The binder covered a mixed surface on a LAGLIDADG homing endonuclease domain-containing protein: β-strands displaying tyrosines and arginines, bordered by loops and short helical stretches bearing further aromatic and basic side chains. The starting design was a three-helix minibinder of 73 residues. Every structure and every effect on binding described here was predicted by computation, and none was measured.

Target sequence: MKKALDLNREILNKLYWQDNLSLPKIARRYELDVSSVLKRMKKYNIARRNFSESSYVASDFKPKFNIKAVLNFEEEKLKIAGIMLYWAEGCKKVSGVDFVNSDPLMIKMFLEFLRRICGIDESRLRVYLYTHENSNIDNLKLFWSNVTDISLKQFIKPYIRRSNLNLSNRKMPHGLIHIRYYDKRLLETILNWVEEYISSLQNKIHGQVPKRSNGTDCVKTQRLAERQTVKAGEFRGALISG

Starting binder sequence: MEELFEKVQDEIHARLDKAFEALDKNGNDKAALREINRLQMLQDILDQAPLDLEEIGEEKFIEIMEEILREVQ

Here is the predicted structure of the unmutated complex.
């Protein structure tokens, strides 16, 4: 056990920045509460990590996916289809994979890509269902659970923007869903595959292919999905339901 | 732990309500759009942490919840 008086500037900075320890873990090691360690961080002018640098660092986790090493011809085609779907309909500025669509066939295709090529952990898939307020949500959950083969227990209630409670049932008869897989390294892998594929096309076509922004964030992606619904009654406010 | 999770969830949702209200008044409000994107990233972390609870442990989970709460405020 370490005594509280031993936690000087040099040791605290090493534990926090070099050893990448959390403040609660440092506090426990020195028999201090977290607030006492925070006061020392301030006293010693030791910068605190932003959230991307903080103790929720994926580098300490095994990847929650296992990319299939050798693909046959049909699997190569599935890979290309999946990454192009993600380029068109996926959110790029999030903490993991987030694919948005109302078309059951596009959702099935993307899940096939995740399952067969990416080797995802099935129990970590999450479905966020956005629907018209007058819809029978339980029936729609059953529909999407059957389409996706994802357990109802993995369906999460999203935040719904109060000003947009009216979705068009005719354009999206089953609502809009997000397929989410919270693994940032998988997202980076998919985006890197997109870049590799685009680069291969540039090598075959003289001149630079104009770089399409892969920076469509979740808000912008949902605006694009709204335009697909014609009425724009699509769930701009259904991005989050609470 | 569940009380802390719910407190963080409620705070994120309250802030999202305000940011979307601003966006509803002006669809080109870039400050509101940046705030919504920030809050959605925090929401994603909040949603992910329970999936990793067994691997990270309760101490780390609580730290994450407290960090999110500080970032939201």
């Amino acid at each position: 056990m370490k005594k509280a008086l031993d936690l000087n500037r040099e040791i605290l900075n090493k534990l926090y920045w070099q050893d990448n320890l959390s403040l609660p873990k440092i506090a426990r090691r020195y028999e201090l509460d977290v607030s006492s360690v925070l006061k020392r961080m301030k006293k010693y002018n030791i910068a605190r990590r932003n959230f991307s640098e903080s103790s929720y660092v994926a580098s300490d986790f095994k990847p929650k996916f296992n990319i299939k090493a050798v693909l046959n011809f049909e699997e190569e085609k599935l890979k290309i289809a999946g990454i192009m779907l993600y380029w068109a309909e996926g959110c790029k500025k999030v903490s993991g994979v987030d694919f948005v669509n109302s078309d059951p066939l596009m959702i099935k295709m993307f899940l096939e890509f995740l399952r067969r090529i990416c080797g995802i952990d099935e129990s970590r898939l999450r479905v966020y269902l956005y629907t018209h307020e007058n819809s029978n949500i339980d029936n729609l959950k059953l529909f999407w659970s059957n389409v996706t083969d994802i357990s109802l227990k993995q369906f999460i209630k999203p935040y719904i923007r109060r000003s947009n409670l009216n979705l068009s049932n005719r354009k999206m008869p089953h609502g809009l869903i997000h397929i989410r897989y919270y693994d940032k390294r998988l997202l980076e892998t998919i985006l890197n595959w997109v870049e590799e594929y685009i680069s291969s096309l540039q090598n075959k076509i003289h001149g630079q292919v104009p770089k399409r922004s892969n920076g469509t964030d979740c808000v912008k992606t949902q605006r694009l999905a709204e335009r697909q619904t014609v009425k724009a009654g699509e769930f701009r406010g259904a991005l989050i339901s609470g | 732990m569940e009380e802390l999770f719910e407190k963080v969830q409620d705070e994120i949702h309250a802030r999202l309500d305000k940011a979307f209200e601003a966006l509803d008044k002006n669809g080109n409000d870039k400050a509101a759009l940046r705030e919504i994107n920030r809050l959605q990233m925090l929401q994603d972390i909040l949603d992910q942490a329970p999936l990793d609870l067994e691997e990270i442990g309760e101490e780390k989970f609580i730290e994450i919840m407290e960090e999110i709460l500080r970032e939201v405020q």

Initially, binder helix 1 lay against target Y159 and R161, helix 2 ran past target Y128, R180, Y182 and R124, and helix 3 reached target F51. Each candidate was compared with the reference, the best design up to that point, beginning with this one.

E21Y, in helix 1, was disfavored by the calculation. Neither side chain made a lasting contact with the target, yet the binder shifted, and its D17, L51 and D52 lost their packing against target R162, Y182 and Y56, respectively. Contacts at the edited position did not explain the result.

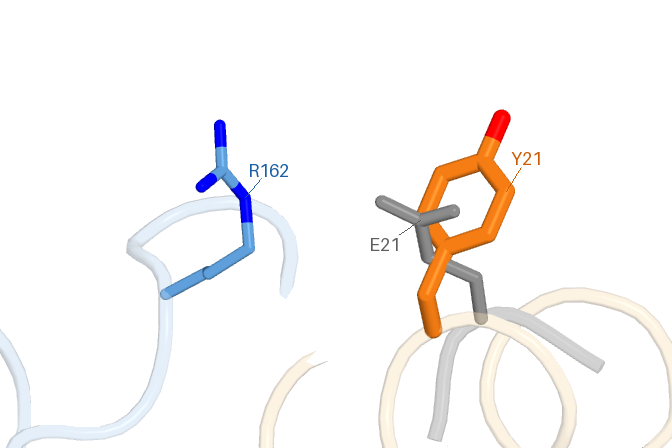
E21Y near target R162, with the old side chain in gray, the new one in orange and the target in blue. In every panel, a dashed line is a polar contact in that particular model; the description keeps to bonds found in a majority of the models.

With Q48E, predicted affinity was much lower. The glutamine, in helix 2, had rested against target Y56 and Y182, whereas the candidate could not be placed reliably. A charge may be costly to shield from water between these rings, where a neutral amide was accommodated.

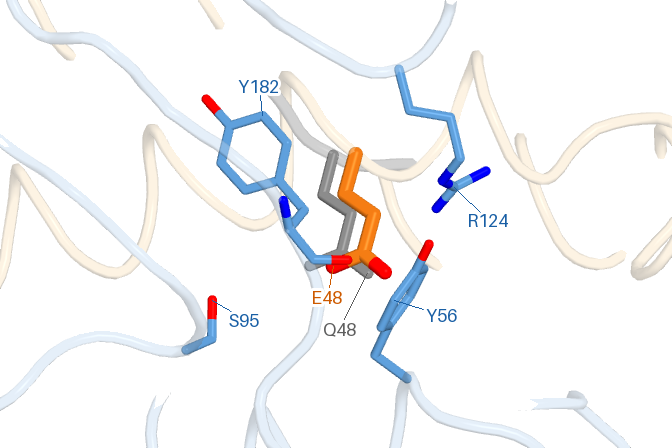
Q48E with target Y56, S95, R124 and Y182.

The modelled interface deteriorated with D17S+Q40K+Q43H. Binder D17 had hydrogen-bonded to target Y159 and paired with R162, while binder Q40 only grazed target V219 and binder Q43 had no regular partner. No dependable arrangement emerged for the candidate, and the loss could not be assigned to one edit.

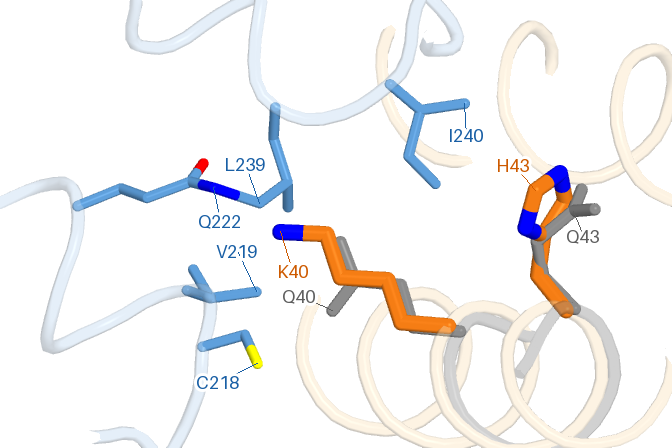
Q40K and Q43H overlaid on the earlier pose, near target C218, V219 and Q222.

The calculation disfavored L51V. In helix 2, the leucine had lain against target R126 and Y182, with a backbone hydrogen bond to R124. Valine touched all of these but lacked that bond. The binder moved, gaining salt bridges to target K157 and losing hydrogen bonds to target Y128 and S54, so the cost may have come from the wider rearrangement.

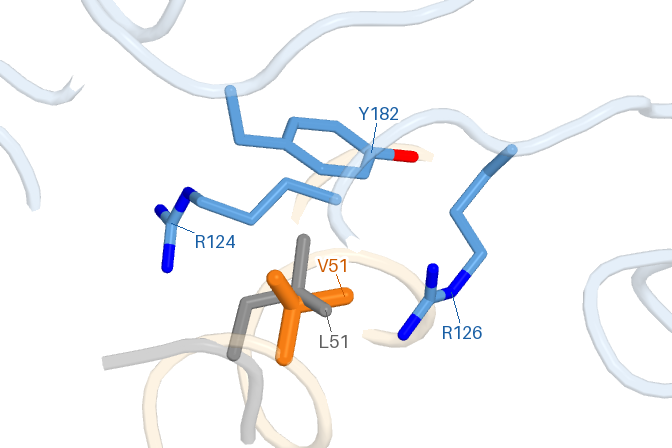
L51V with target R124, R126 and Y182.

E55Q lowered predicted affinity. The glutamate, late in helix 2, had leaned on target F61 and formed a salt bridge with K64, which the neutral glutamine merely brushed. Binder D17 and D52 also lost packing, so the missing charge was not necessarily the cause.

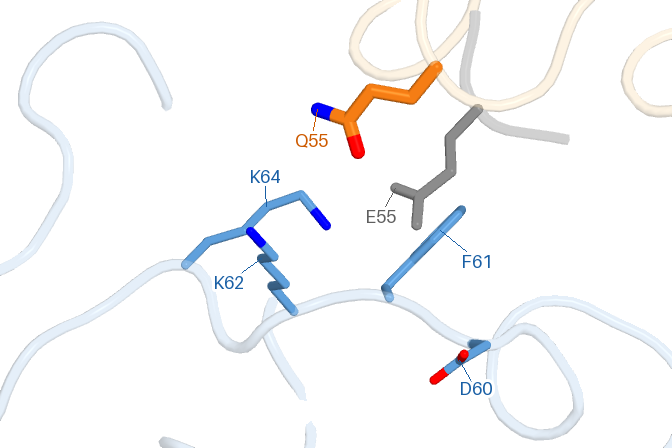
E55Q with target D60, F61, K62 and K64.

I45L+Q48E+E67A was strongly disfavored. Binder I45 and E67 had both contacted target F51, and the glutamate had also hydrogen-bonded to target S54. As with Q48E alone, the complex could not be modelled with confidence. That edit may have sufficed for the loss, leaving the other two unresolved.

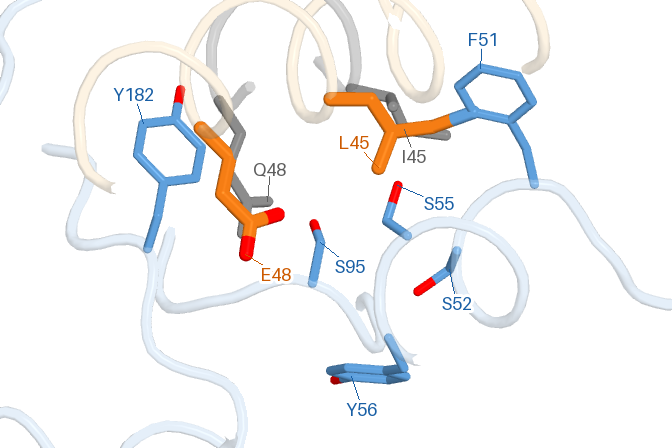
Q48E and I45L with target F51, Y56, S95 and Y182.

D47H+L51V+I68V gave much higher predicted affinity and replaced the starting design as the reference. In helix 2, D47 had hydrogen-bonded to target Y128 and Y182; histidine instead nestled against both rings and I156, and hydrogen-bonded to target R180. Binder V51 kept the backbone bond to target R124, and binder V68, like the isoleucine, touched target F51. As the pose adjusted, binder E6 and D10 paired with target K157, and binder H13 bonded to target Y128. Because L51V alone had been unfavorable, a ring suited to this aromatic patch was a plausible source of the gain, although D47H was never isolated.

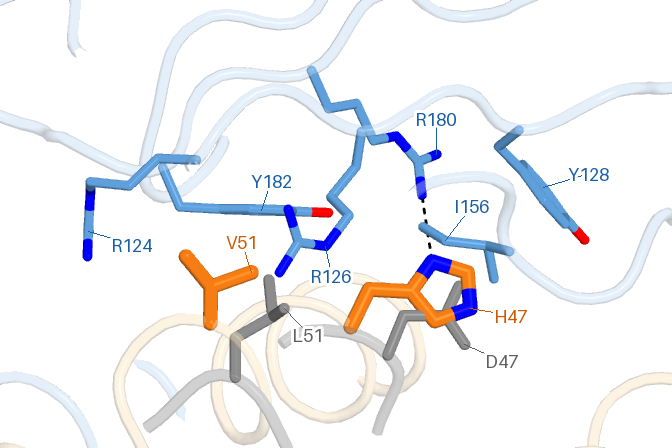
D47H and L51V with target R124, R126, Y128, I156, R180 and Y182.

Against this reference, H13S+E55D was disfavored. Binder H13 had bonded to target Y128 and rested on Y159, but serine scarcely reached the latter. Aspartate at binder position 55 preserved the salt bridge to target K64 while losing contact with F61. Either shortening could have contributed.

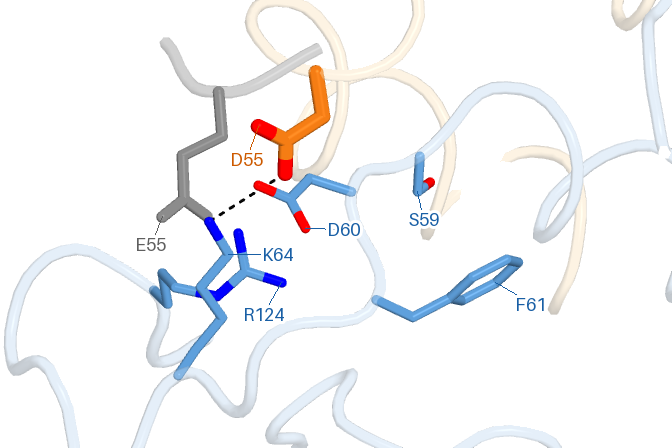
E55D with target F61, K64 and R124.

Predicted affinity fell with L33I+Q48T, both in helix 2. Position 33 lost only a glancing contact with target R223. Threonine stayed against target Y182 but lacked the glutamine's hydrogen bond to S95, suggesting that reach mattered at binder position 48, though the paired edit and a shifted pose left this uncertain.

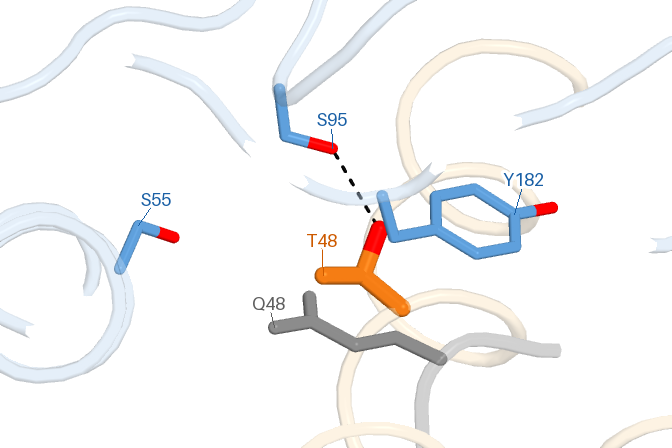
Q48T with target S55, S95 and Y182.

L42D caused the modelled interface to deteriorate. This helix 2 leucine had lain against target F51, whereas aspartate found no stable partner, as might be expected of a short, charged group beside a phenyl ring. The binder also shifted, and its H13 lost the bond to target Y128.

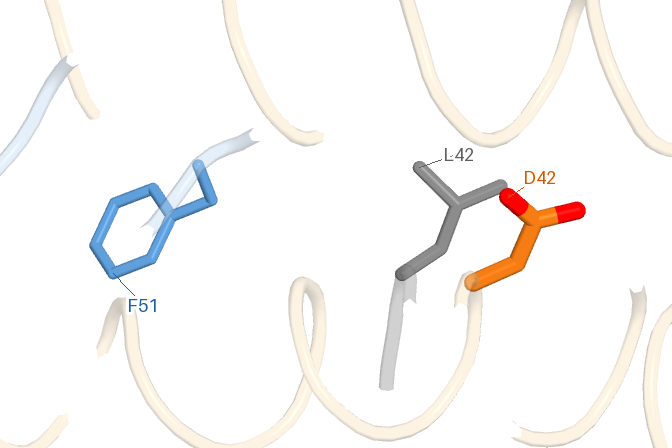
L42D with target F51.

L16M+D44N was favored by the calculation and became the reference. In helix 1, methionine retained the leucine's contact with target Y159. In helix 2, asparagine exchanged the aspartate's hydrogen bonds to target S95 for one to D98 and settled against R180 and Y182. An amide can donate a hydrogen bond to a carboxylate that would repel aspartate, which may have helped, but the edits were not separated. Nearby, binder Q43 took over from H47 in bonding to target R180.

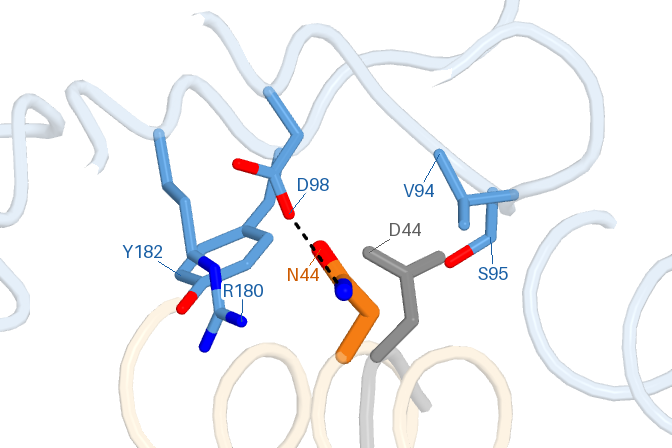
D44N with target V94, S95, D98, R180 and Y182.

Q43H raised predicted affinity and was carried forward. Like the glutamine, this helix 2 histidine hydrogen-bonded to target Y128 and R180 and lay against Y128. The unchanged partners did not explain the gain, though a rigid ring may have fitted the tyrosine better. The same edit had belonged to a disfavored combination earlier, when position 43 was not yet engaged.

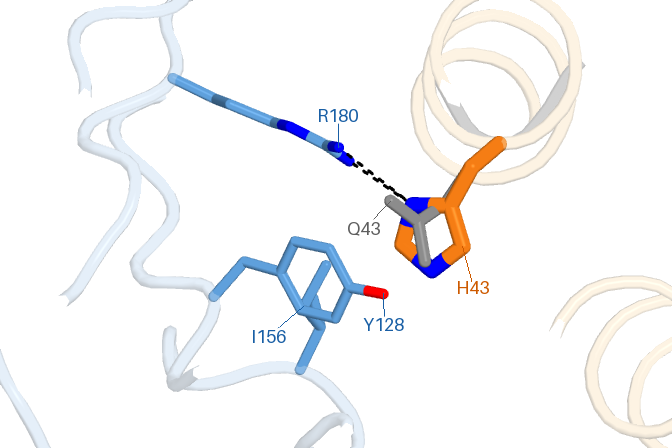
Q43H with target Y128, I156 and R180.

E55V+E67S left predicted affinity essentially unchanged, and the reference stood. Valine gave up the contacts with target F61 and K64, while serine, in helix 3, remained against target F51. The salt bridge to K64 thus appeared dispensable in this setting.

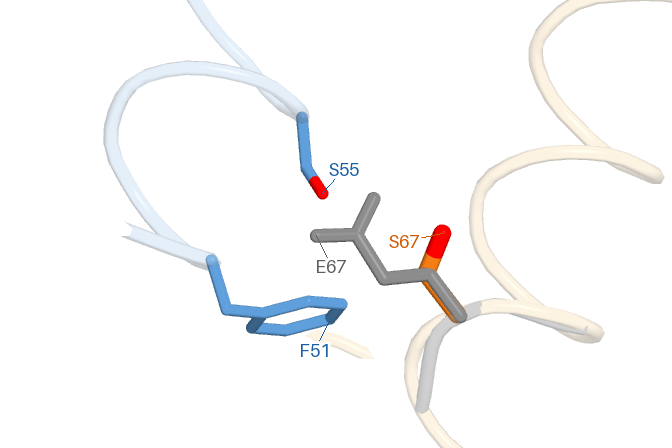
E67S with target F51 and S55, the earlier binder overlaid on the new pose.

The calculation was indifferent to F20Y, which was not retained. Both helix 1 rings sat against target Y130, Y159 and R161. The added hydroxyl bonded to target Q222, perhaps only repaying the cost of its removal from water.

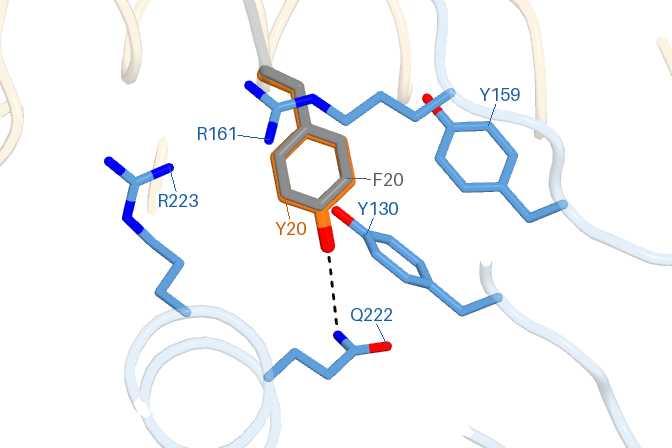
F20Y with target Y130, Y159, R161 and Q222.

N37L was neither favored nor disfavored, so asparagine stayed. It had hydrogen-bonded from helix 2 to target D217 and touched V219, while leucine simply rested against both. Packing apparently compensated for the polar contact.

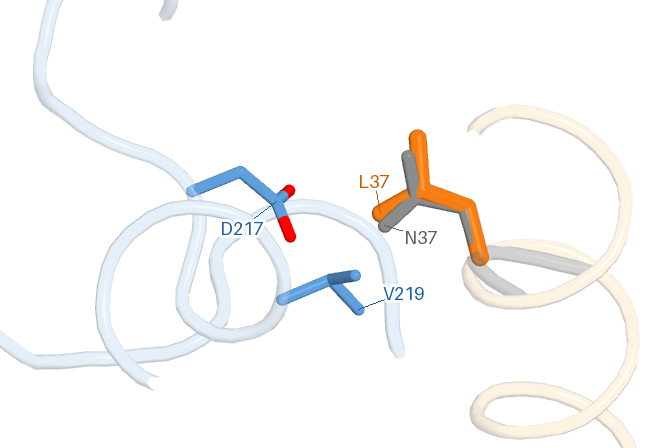
N37L with target D217 and V219, the earlier binder overlaid on the new pose.

With D52E+E67K, predicted affinity held level and the reference was kept. Binder E52 maintained the salt bridge to target R124 but lost the aspartate's contacts with Y56, and the lysine left target F51 to skim S55. In the shifted pose, new contacts from binder D24 to target N164 and binder I45 to target Y56 may have offset these losses.

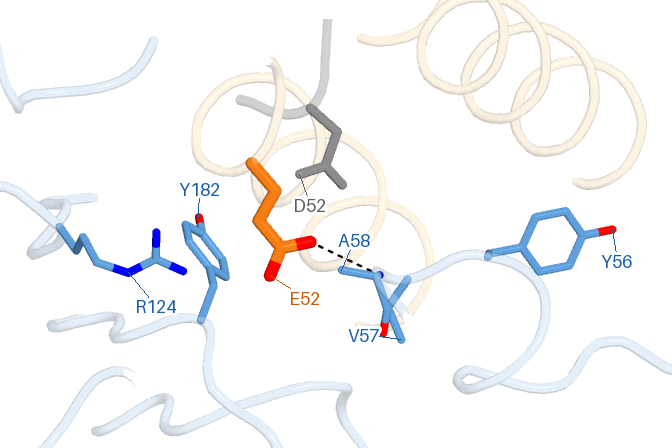
D52E with target Y56, R124 and Y182.

M41Q+E55G made no appreciable difference to predicted affinity and was not adopted. Where the helix 2 methionine had only grazed target K93 and V94, glutamine lay along K93 and bonded to its backbone. Glycine abandoned target F61 and K64. The effects may have cancelled, or both may have been small.

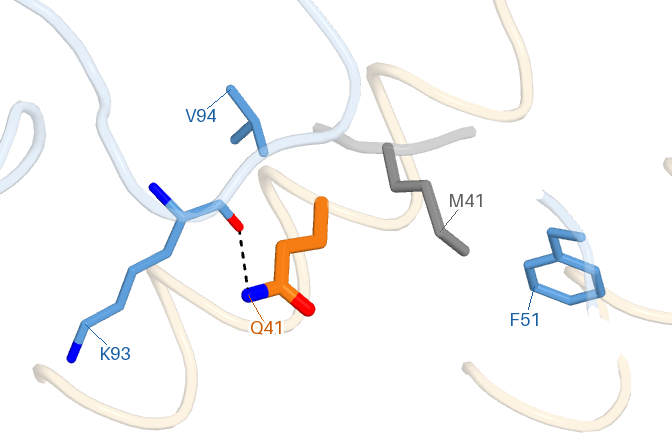
M41Q with target F51, K93 and V94.

The modelled interface neither improved nor deteriorated with I64V, leaving the reference in place. The helix 3 isoleucine had contacted target Y56, whereas valine just reached F51, and binder E6 regained its salt bridge to target K157. The extra methyl group seemed to matter little.

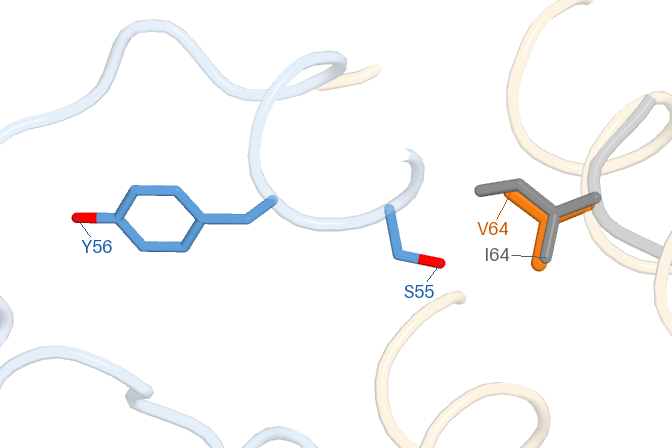
I64V with target S55 and Y56.

The best design overall carried L16M+Q43H+D44N+D47H+L51V+I68V, with a confidently modelled interface and much higher predicted affinity than the start.

Final binder sequence: MEELFEKVQDEIHARMDKAFEALDKNGNDKAALREINRLQMLHNILHQAPVDLEEIGEEKFIEIMEEVLREVQ

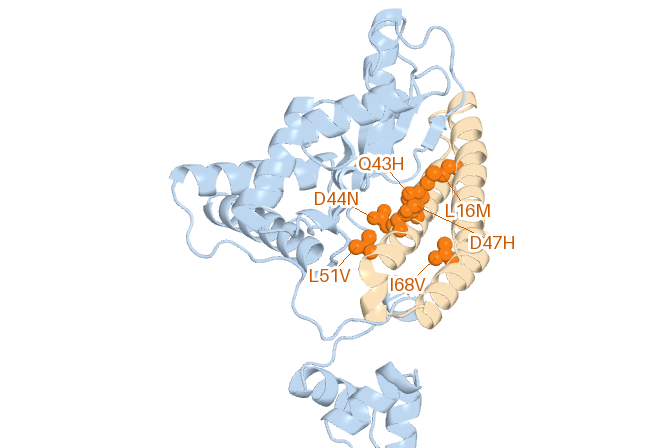
The final complex, with the target in pale blue, the binder in pale orange and side chains that differ from the start as orange spheres.

For this target, the predictions favored a helix 2 that met the tyrosine-rich strands with rings and neutral hydrogen-bonding groups. These were histidines at binder positions 43 and 47, facing target Y128, I156, R180 and Y182, asparagine at 44 beside target D98, and glutamine at 48 among target Y56, S95 and Y182. Single edits supported the choices at 43 and 48, whereas those at 44 and 47 rested on combinations. Around this center, the favored design kept leucine at 42 against target F51, and histidine at 13, a nonpolar chain at 16 and an aromatic ring at 20 along target Y159. Acidic binder residues at 10, 24 and 52 paired with target K157, R161 and R124, respectively.

The predictions argued against a carboxylate at binder position 42 and especially at 48, despite the many basic residues on the target, and more tentatively against shorter side chains at 13 and 48. Tyrosine at 21 was also disfavored. Binder positions 37, 41, 64 and 67 tolerated some variation, while the effects of edits at 51 and 55 appeared to depend on the surrounding sequence.